The starting design was a 113-residue nanobody against an AcVLRF1 family peptidyl-tRNA hydrolase, possibly a single domain of it. All structures and binding outcomes described here were computed, with no experimental measurements behind them.

Target sequence: MTTGSSEPSPSLESGGSSGSSGSAGSSGSAGGVAKAVHIPPERLARWLDNFATRHGETTYDAQPAVVTVHAADGAIARIDVPFGPLEDLSREGLIAHVLTDRRLGILLVRRGGYGAGVFHGLKLIDSKVGSRHVQGKTKAGGWSQQRFARRREGQARVAFEAAAEAAVRILLPHARQLDALICGGDRTAVDGVLLDPRLKAFPPLVQGPFLAVPDPRQKVLEQAGLEARALRIDLTEPS

Starting nanobody, numbered sequentially: QVQLVESGGGLVQPGRSLRLSCAASGYTDNFNYAAWYRQAPGKQRELVASIRRDDSKVYADSVKGRFTISRDNGKNTVYLQMNSLKPEDTAVYYCNVGKNYYWGQGTQVTVSS

Co-folded model of the target and the binder:
């Protein structure tokens, strides 16, 4: 990850970052400002129509890895093609490509919890979420602070083991059918889980972006499945 | 923890060749996606070439026929052979594994007389 001041950096929000709300909604004003928006694939056709209505007649430069849309007023939308090369190099080809149902594994790991899931398109096939005991501040007592600090570290290792067990139970039965594994939470925690020898099939399948999520609960896992399918559009507004 | 280290950059004259290497330290040599991106001063980072597990490859139009991406799974390494280099190929080249998941720190390629 290098500096691209106009590119959203990968959100390496492995440590406590809240919500992944990069939704559309930044409206342009005077000045060419590059920004990234994320939209569900089902909204792409409408998004493109709205872009043309707002910025004028559009032309498409469709390449296998990126589609660039140039509007008459100078606005530019650069759309990263997910999940491999675009074969039909057109607007219609891009729309069909992103609507193809894919089978995705999801692995979310934080200090406070974990989640593993398998999605086919929008359908959740199987999932497991879990939490871990994270003791907060404890009341005073001679040895209590140091002893409870060591206990919290031990509980973190137990949580990674529980996360690995969930990944084995949920992801491993689908390993041959997964198109990708999308990960989120705490990057160090996820990387630690993926070192488990039972999960050796999964590091080759990882694919970004790394999701910034709160402690995984069922709803967080379900939202991550939606975010894993989201399209990234880099939008440059006219000056 | 997976780390990517690029090497093979440098200063060369137009028409010459370079071979970039990206060594991955980690637990697997068979990632689903590996790629080279580049970023010239004042420009956005762009895809140069990518390779997937089934050996399918994508190239930017500006490098087709001149650059070749390959990998050696036994060495956990991804390569970019860059032939017939031009001044417009001058950029920092970045290795990417796992499509936007792991990134190297970059290696400079400068093509000038």
């Amino acid at each position: 990850m290098t500096t691209g001041s106009s590119e959203p950096s990968p959100s390496l929000e492995s440590g406590g970052s809240s919500g992944s709300s990069g939704s559309a909604g930044s409206s342009g004003s005077a000045g060419g400002v590059a920004k990234a928006v994320h939209i569900p694939p089902e909204r792409l056709a409408r998004w493109l129509d709205n872009f043309a209505t707002r910025h004028g007649e559009t032309t498409y430069d469709a390449q296998p890895a990126v589609v660039t849309v140039h509007a008459a007023d100078g606005a530019i939308a650069r759309i990263d093609v997910p999940f491999g090369p675009l074969e039909d190099l057109s607007r219609e080809g891009l729309i069909a490509h992103v609507l193809t149902d894919r089978r995705l594994g999801i692995l979310l790991v934080r200090r406070g919890g974990y989640g593993a899931g398998v999605f086919h398109g929008l359908k959740l096939i199987d999932s497991k979420v879990g939490s871990r005991h994270v003791q907060g501040k404890t009341k005073a007592g001679g040895w209590s602070q140091q002893r409870f600090a060591r206990r919290r570290e031990g509980q973190a290792r137990v949580a990674f083991e529980a996360a690995a067990e969930a990944a084995v139970r949920i992801l491993l039965p689908h390993a041959r059918q997964l198109d990708a594994l999308i990960c989120g939470g705490d990057r160090t925690a996820v990387d630690g889980v993926l070192l488990d020898p039972r999960l050796k099939a999964f590091p080759p399948l990882v694919q970004g972006p790394f999701l910034a999520v709160p402690d995984p609960r069922q709803k967080v896992l379900e939202q991550a499945g939606l975010e894993a399918r989201a399209l990234r559009i880099d939008l440059t507004e006219p000056s | 923890q997976v780390q990517l280290v690029e090497s093979g950059g440098g200063l060369v004259q137009p028409g010459r060749s370079l071979r970039l290497s990206c060594a991955a330290s980690g637990y697997t040599d068979n990632f689903n996606y590996a790629a080279w991106y580049r970023q010239a001063p004042g420009k956005q980072r762009e895809l140069v070439a990518s390779i997937r597990r089934d050996d399918s490859k994508v190239y930017a139009d500006s490098v087709k026929g001149r650059f070749t991406i390959s990998r050696d799974n036994g060495k956990n390494t991804v390569y970019l052979q860059m032939n017939s280099l031009k001044p417009e190929d001058t950029a920092v080249y970045y290795c990417n594994v796992g499509k936007n998941y792991y990134w190297g720190q970059g290696t400079q390629v400068t093509v000038s007389s």

In the binder's CDR1, Y27 rested against target L194, L195 and P203. In CDR3, G98 and K99 formed backbone hydrogen bonds with target G208, Y101 lay among target C183, V206 and F210, and Y102 hydrogen-bonded to target D191. From CDR2, V58 met target P64 and P85. Each round modified the best design so far, termed the parent.

## Round 1: Y27Q/R52A

Predicted binding for Y27Q/R52A was weaker than for the parent. In a different pose, Q27 lost the tyrosine's hydrophobic contacts, while position 52 remained marginal. Glutamine probably suited the leucine-lined patch poorly, although neither substitution was isolated.

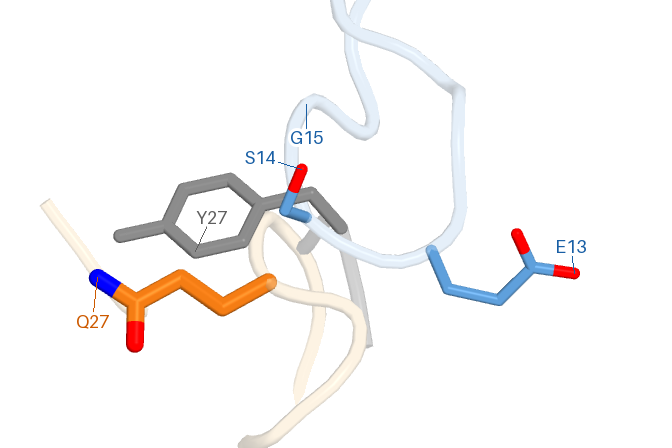
Y27Q near target E13, S14 and G15, with the old binder laid onto the new pose (old side chain gray, new orange, target blue). Each close-up shows one of several predicted models, with close polar atoms joined by dashes; some don't hold up in repeat predictions, and the text doesn't count them.

## Round 2: Y27S/Y102K

Y27S/Y102K greatly weakened modelled binding, leaving no reliable pose. Serine was presumably too small to cover target L194 and L195, and lysine's potential attraction to target D191, formerly bonded to binder Y102, did not rescue the pair.

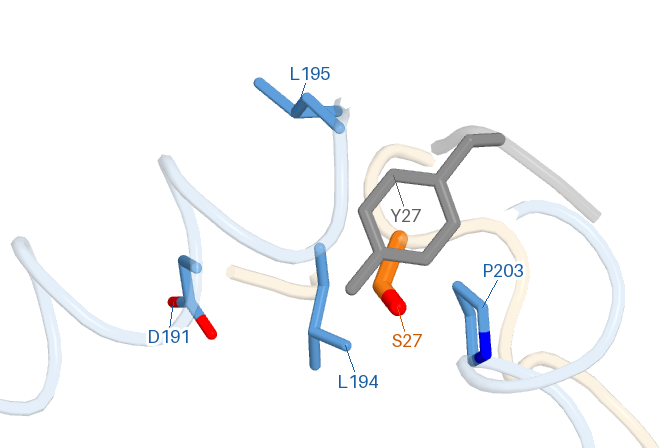
Y27S overlaid on the parent's pose beside target D191, L194, L195 and P203.

## Round 3: N100D/Y101F

N100D/Y101F amounted to a large predicted downgrade, with no dependable placement. Binder N100 had only grazed target D80 and G208, whereas Y101 had packed extensively. Either the new negative charge near target D80 or the missing tyrosine hydroxyl could have been responsible.

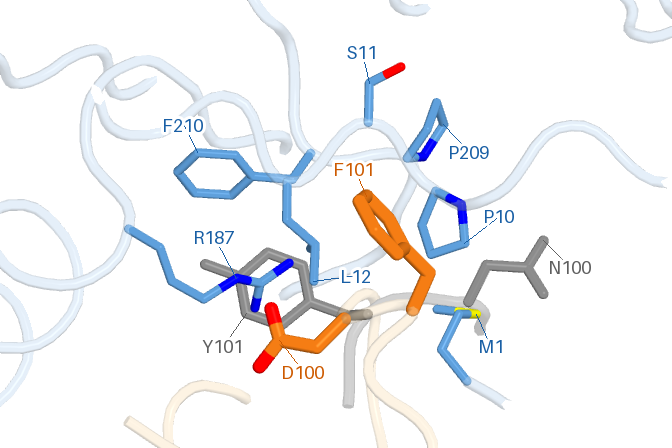
N100D/Y101F overlaid on the parent's pose near target R187, P209 and F210.

## Round 4: V58W

The V58W variant was predicted to associate far less readily than the parent. Valine had fitted against target P64 and P85, and the lack of a credible pose suggested that tryptophan was too bulky there.

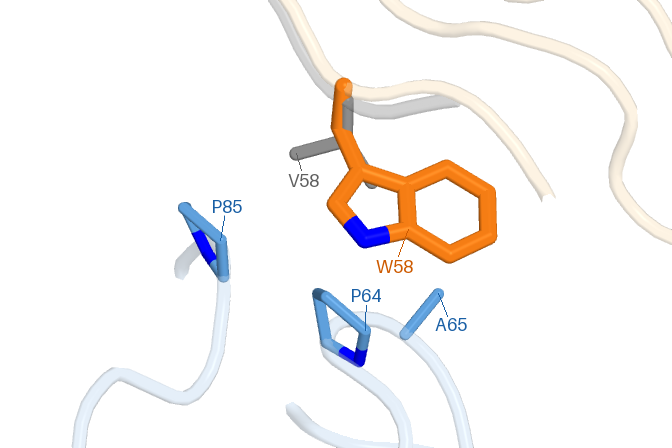
V58W overlaid on the parent's pose beside target P64, A65 and P85.

## Round 5: T28L/N30S

For T28L/N30S, computed binding was higher, and this variant became the parent. Binder T28 had lacked a stable contact, but L28 lay against target P203, while S30, like the asparagine, only brushed target P204. Nonpolar contact between leucine and proline was a plausible but unisolated cause. Binder Y102 also traded its bond to target D191 for packing against V206, and binder F31 and L47 lost contacts.

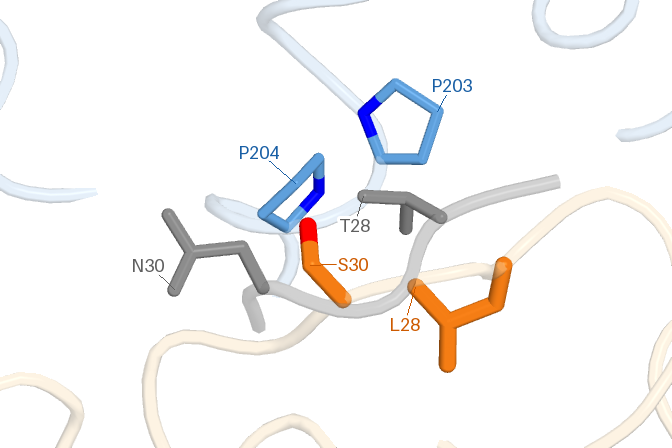
T28L/N30S beside target P203 and P204.

## Round 6: Y27L/Y101H

Modelled affinity for Y27L/Y101H fell far below the parent's. Binder Y27 had by now added a hydrogen bond to target D191, but L27 held no lasting contact. In a different pose, H101 left the site around target F210 for G84. The smaller side chains may have filled the tyrosine sites inadequately.

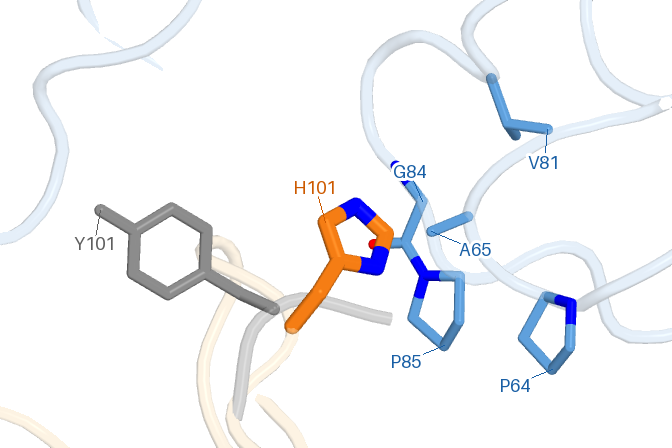
Y101H near target V81, G84 and P85, with the old binder laid onto the new pose.

## Round 7: Y27E/N32L

Y27E/N32L sharply reduced predicted binding and left the pose unresolved. Glutamate would have brought negative charge to target D191 and its nonpolar neighbours. Replacing binder N32, which had packed and formed a backbone hydrogen bond with target P204, may also have contributed.

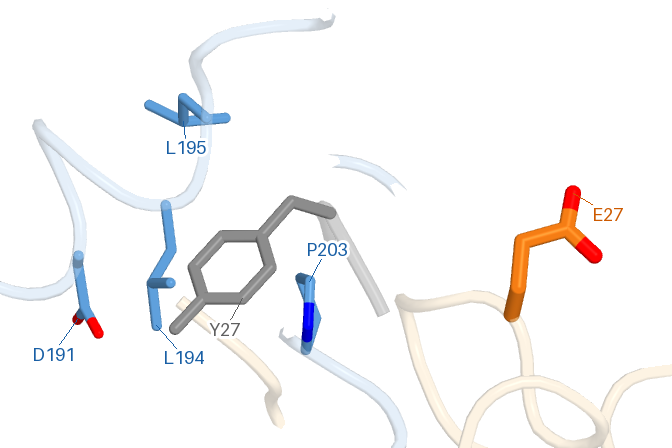
Y27E overlaid on the parent's pose beside target D191, L194, L195 and P203.

## Round 8: R52K/R53S

R52K/R53S was a major setback for computed binding. Binder R52 had leaned on target G84 and P85, and R53 had skimmed target P204, but neither replacement kept a stable contact. The pose shifted, breaking hydrogen bonds from binder D61 and K99 to target Q63 and V81, respectively, so the cost probably extended beyond CDR2.

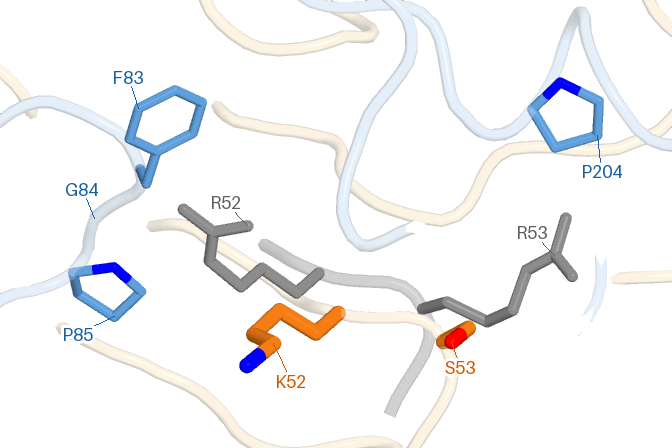
R52K/R53S near target F83, G84, P85 and P204.

## Round 9: K99A/Y102N

The K99A/Y102N variant was expected to engage the target much less readily, and no trustworthy pose emerged. Alanine could not reproduce the lysine's side-chain bond to the backbone of target V81, and asparagine offered less surface than tyrosine to target V206. Either loss could have mattered.

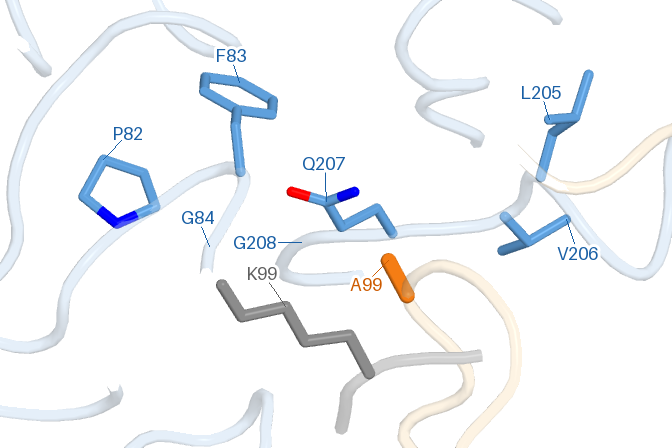
K99A near target F83, G84, Q207 and G208.

## Round 10: Y27H/R52L

For Y27H/R52L, predicted binding was much lower, without a settled pose. Histidine may have failed to span target D191 and the leucine patch as tyrosine had, but the removal of arginine from target G84 and P85 confounded that reading.

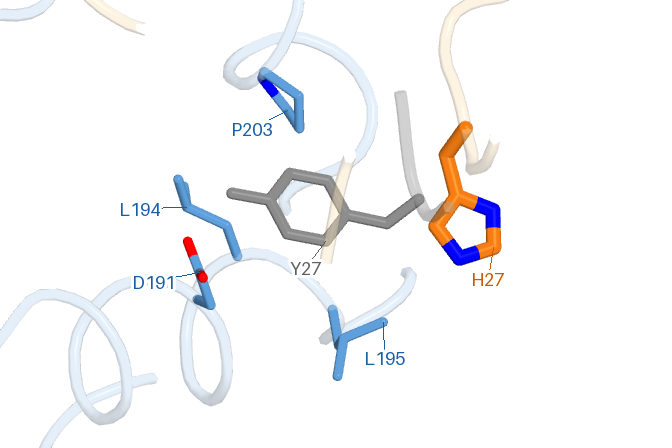
Y27H overlaid on the parent's pose beside target D191, L194, L195 and P203.

## Round 11: Y27F/K99L

Computed binding for Y27F/K99L was below the parent's. Binder F27 still covered target L194 and L195 but could not hydrogen-bond to D191. Binder L99 kept the backbone bond with target G208 but lost the bond to V81. The pose shifted, and binder L28 and N32 lost their proline contacts. Packing alone apparently did not replace the side-chain hydrogen bonds.

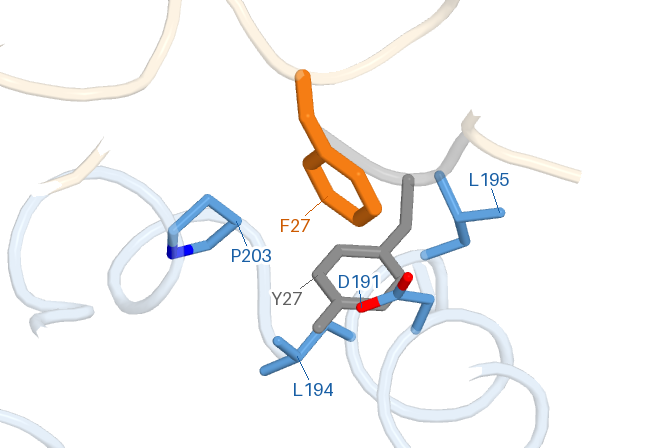
Y27F beside target D191, L194, L195 and P203, with the old binder laid onto the new pose.

## Round 12: V58I/K99Y

V58I/K99Y strengthened predicted binding and was carried forward alongside T28L/N30S. Binder Y99 preserved the bonds to target V81 and G208 while adding packing against F83 and G84. Position 58 moved from target P64 to P85, and in the shifted pose binder Y102 took over the bond to target D191 from Y27. Tyrosine's combination of ring and hydrogen-bond donor may have helped, though isoleucine's share could not be separated.

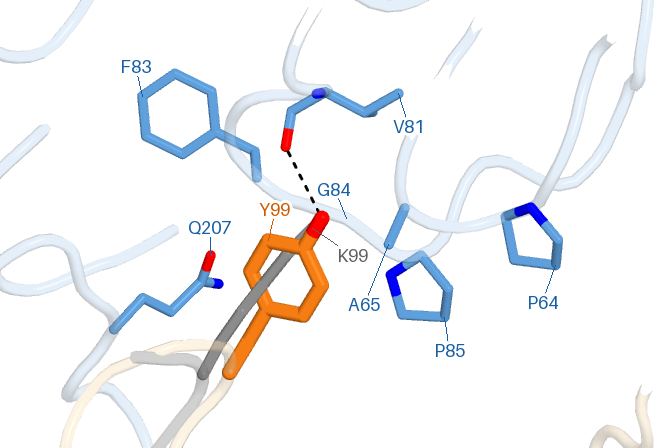
K99Y near target V81, F83, G84 and Q207.

## Round 13: Y33R

Y33R represented a steep downgrade in modelled binding, and the binder could not be placed reliably. Tyrosine had rested on target P85, and a flexible, charged arginine was probably a poor substitute for an aromatic ring against proline.

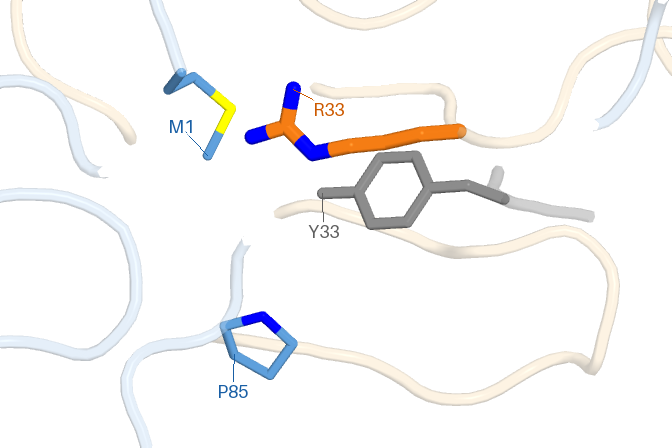
Y33R near target M1 and P85.

## Round 14: R52K

The R52K variant was predicted to associate more readily and became the parent. Arginine had by then only grazed target G84 and P85, whereas lysine formed a salt bridge with target E87, the likely source of the gain. As the pose shifted, binder Y27 reclaimed the bond to target D191 and binder L28 returned to target P203. The contrast with round 8 could reflect the retained binder R53 or the intervening V58I/K99Y.

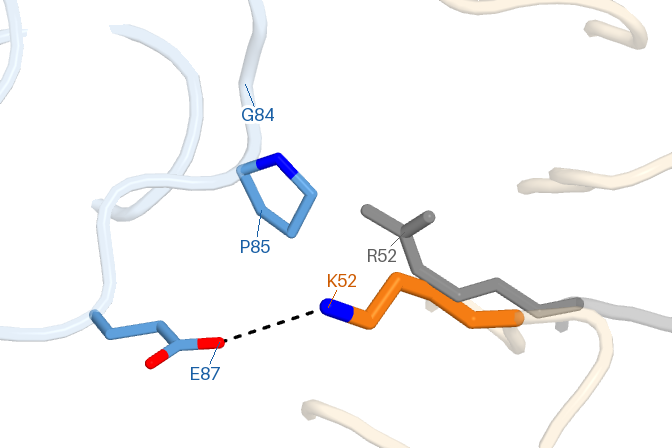
R52K near target G84, P85 and E87.

## Round 15: Y102V

For Y102V, expected binding was far lower, with no convincing pose. Binder Y102 had made only glancing contact with target L194 and P203, so the contacts did not explain a loss this large.

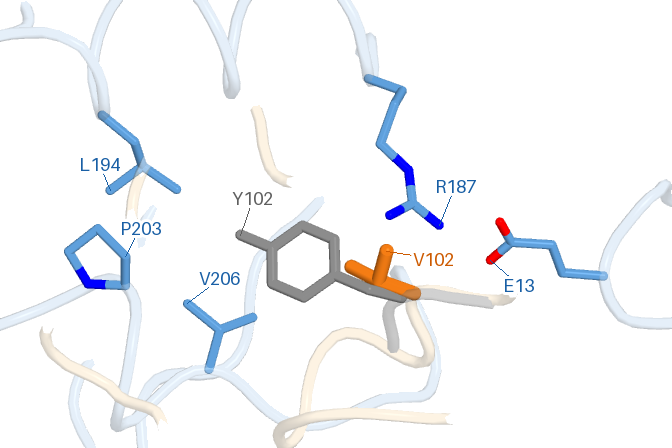
Y102V overlaid on the parent's pose near target L194, P203 and V206.

## The final design and the target's preferences

The best design was T28L/N30S/R52K/V58I/K99Y, from round 14. It had a confidently modelled interface and was predicted to bind far better than the start.

Final sequence: QVQLVESGGGLVQPGRSLRLSCAASGYLDSFNYAAWYRQAPGKQRELVASIKRDDSKIYADSVKGRFTISRDNGKNTVYLQMNSLKPEDTAVYYCNVGYNYYWGQGTQVTVSS

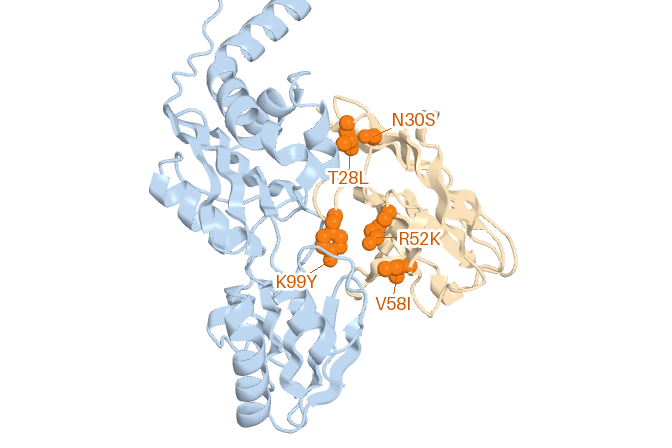
The final complex, with the target pale blue, the binder pale orange and the substituted side chains as orange spheres.

The predictions favored an interface carried by binder tyrosines: Y27 across target D191, L194 and L195, Y33 on target P85, Y99 beside target V81 and F83, and Y101 around target V206 and F210. At positions 27 and 99, the preferred side chain both packed and donated a hydrogen bond. Around these, the predictions favored medium-sized aliphatic residues at binder 28 and 58 against target prolines, and lysine at 52 within reach of target E87. They disfavored tryptophan at binder 58, arginine at 33, valine at 102 and every variant replacing Y27 or Y101, although those two tyrosines were only ever changed alongside another residue.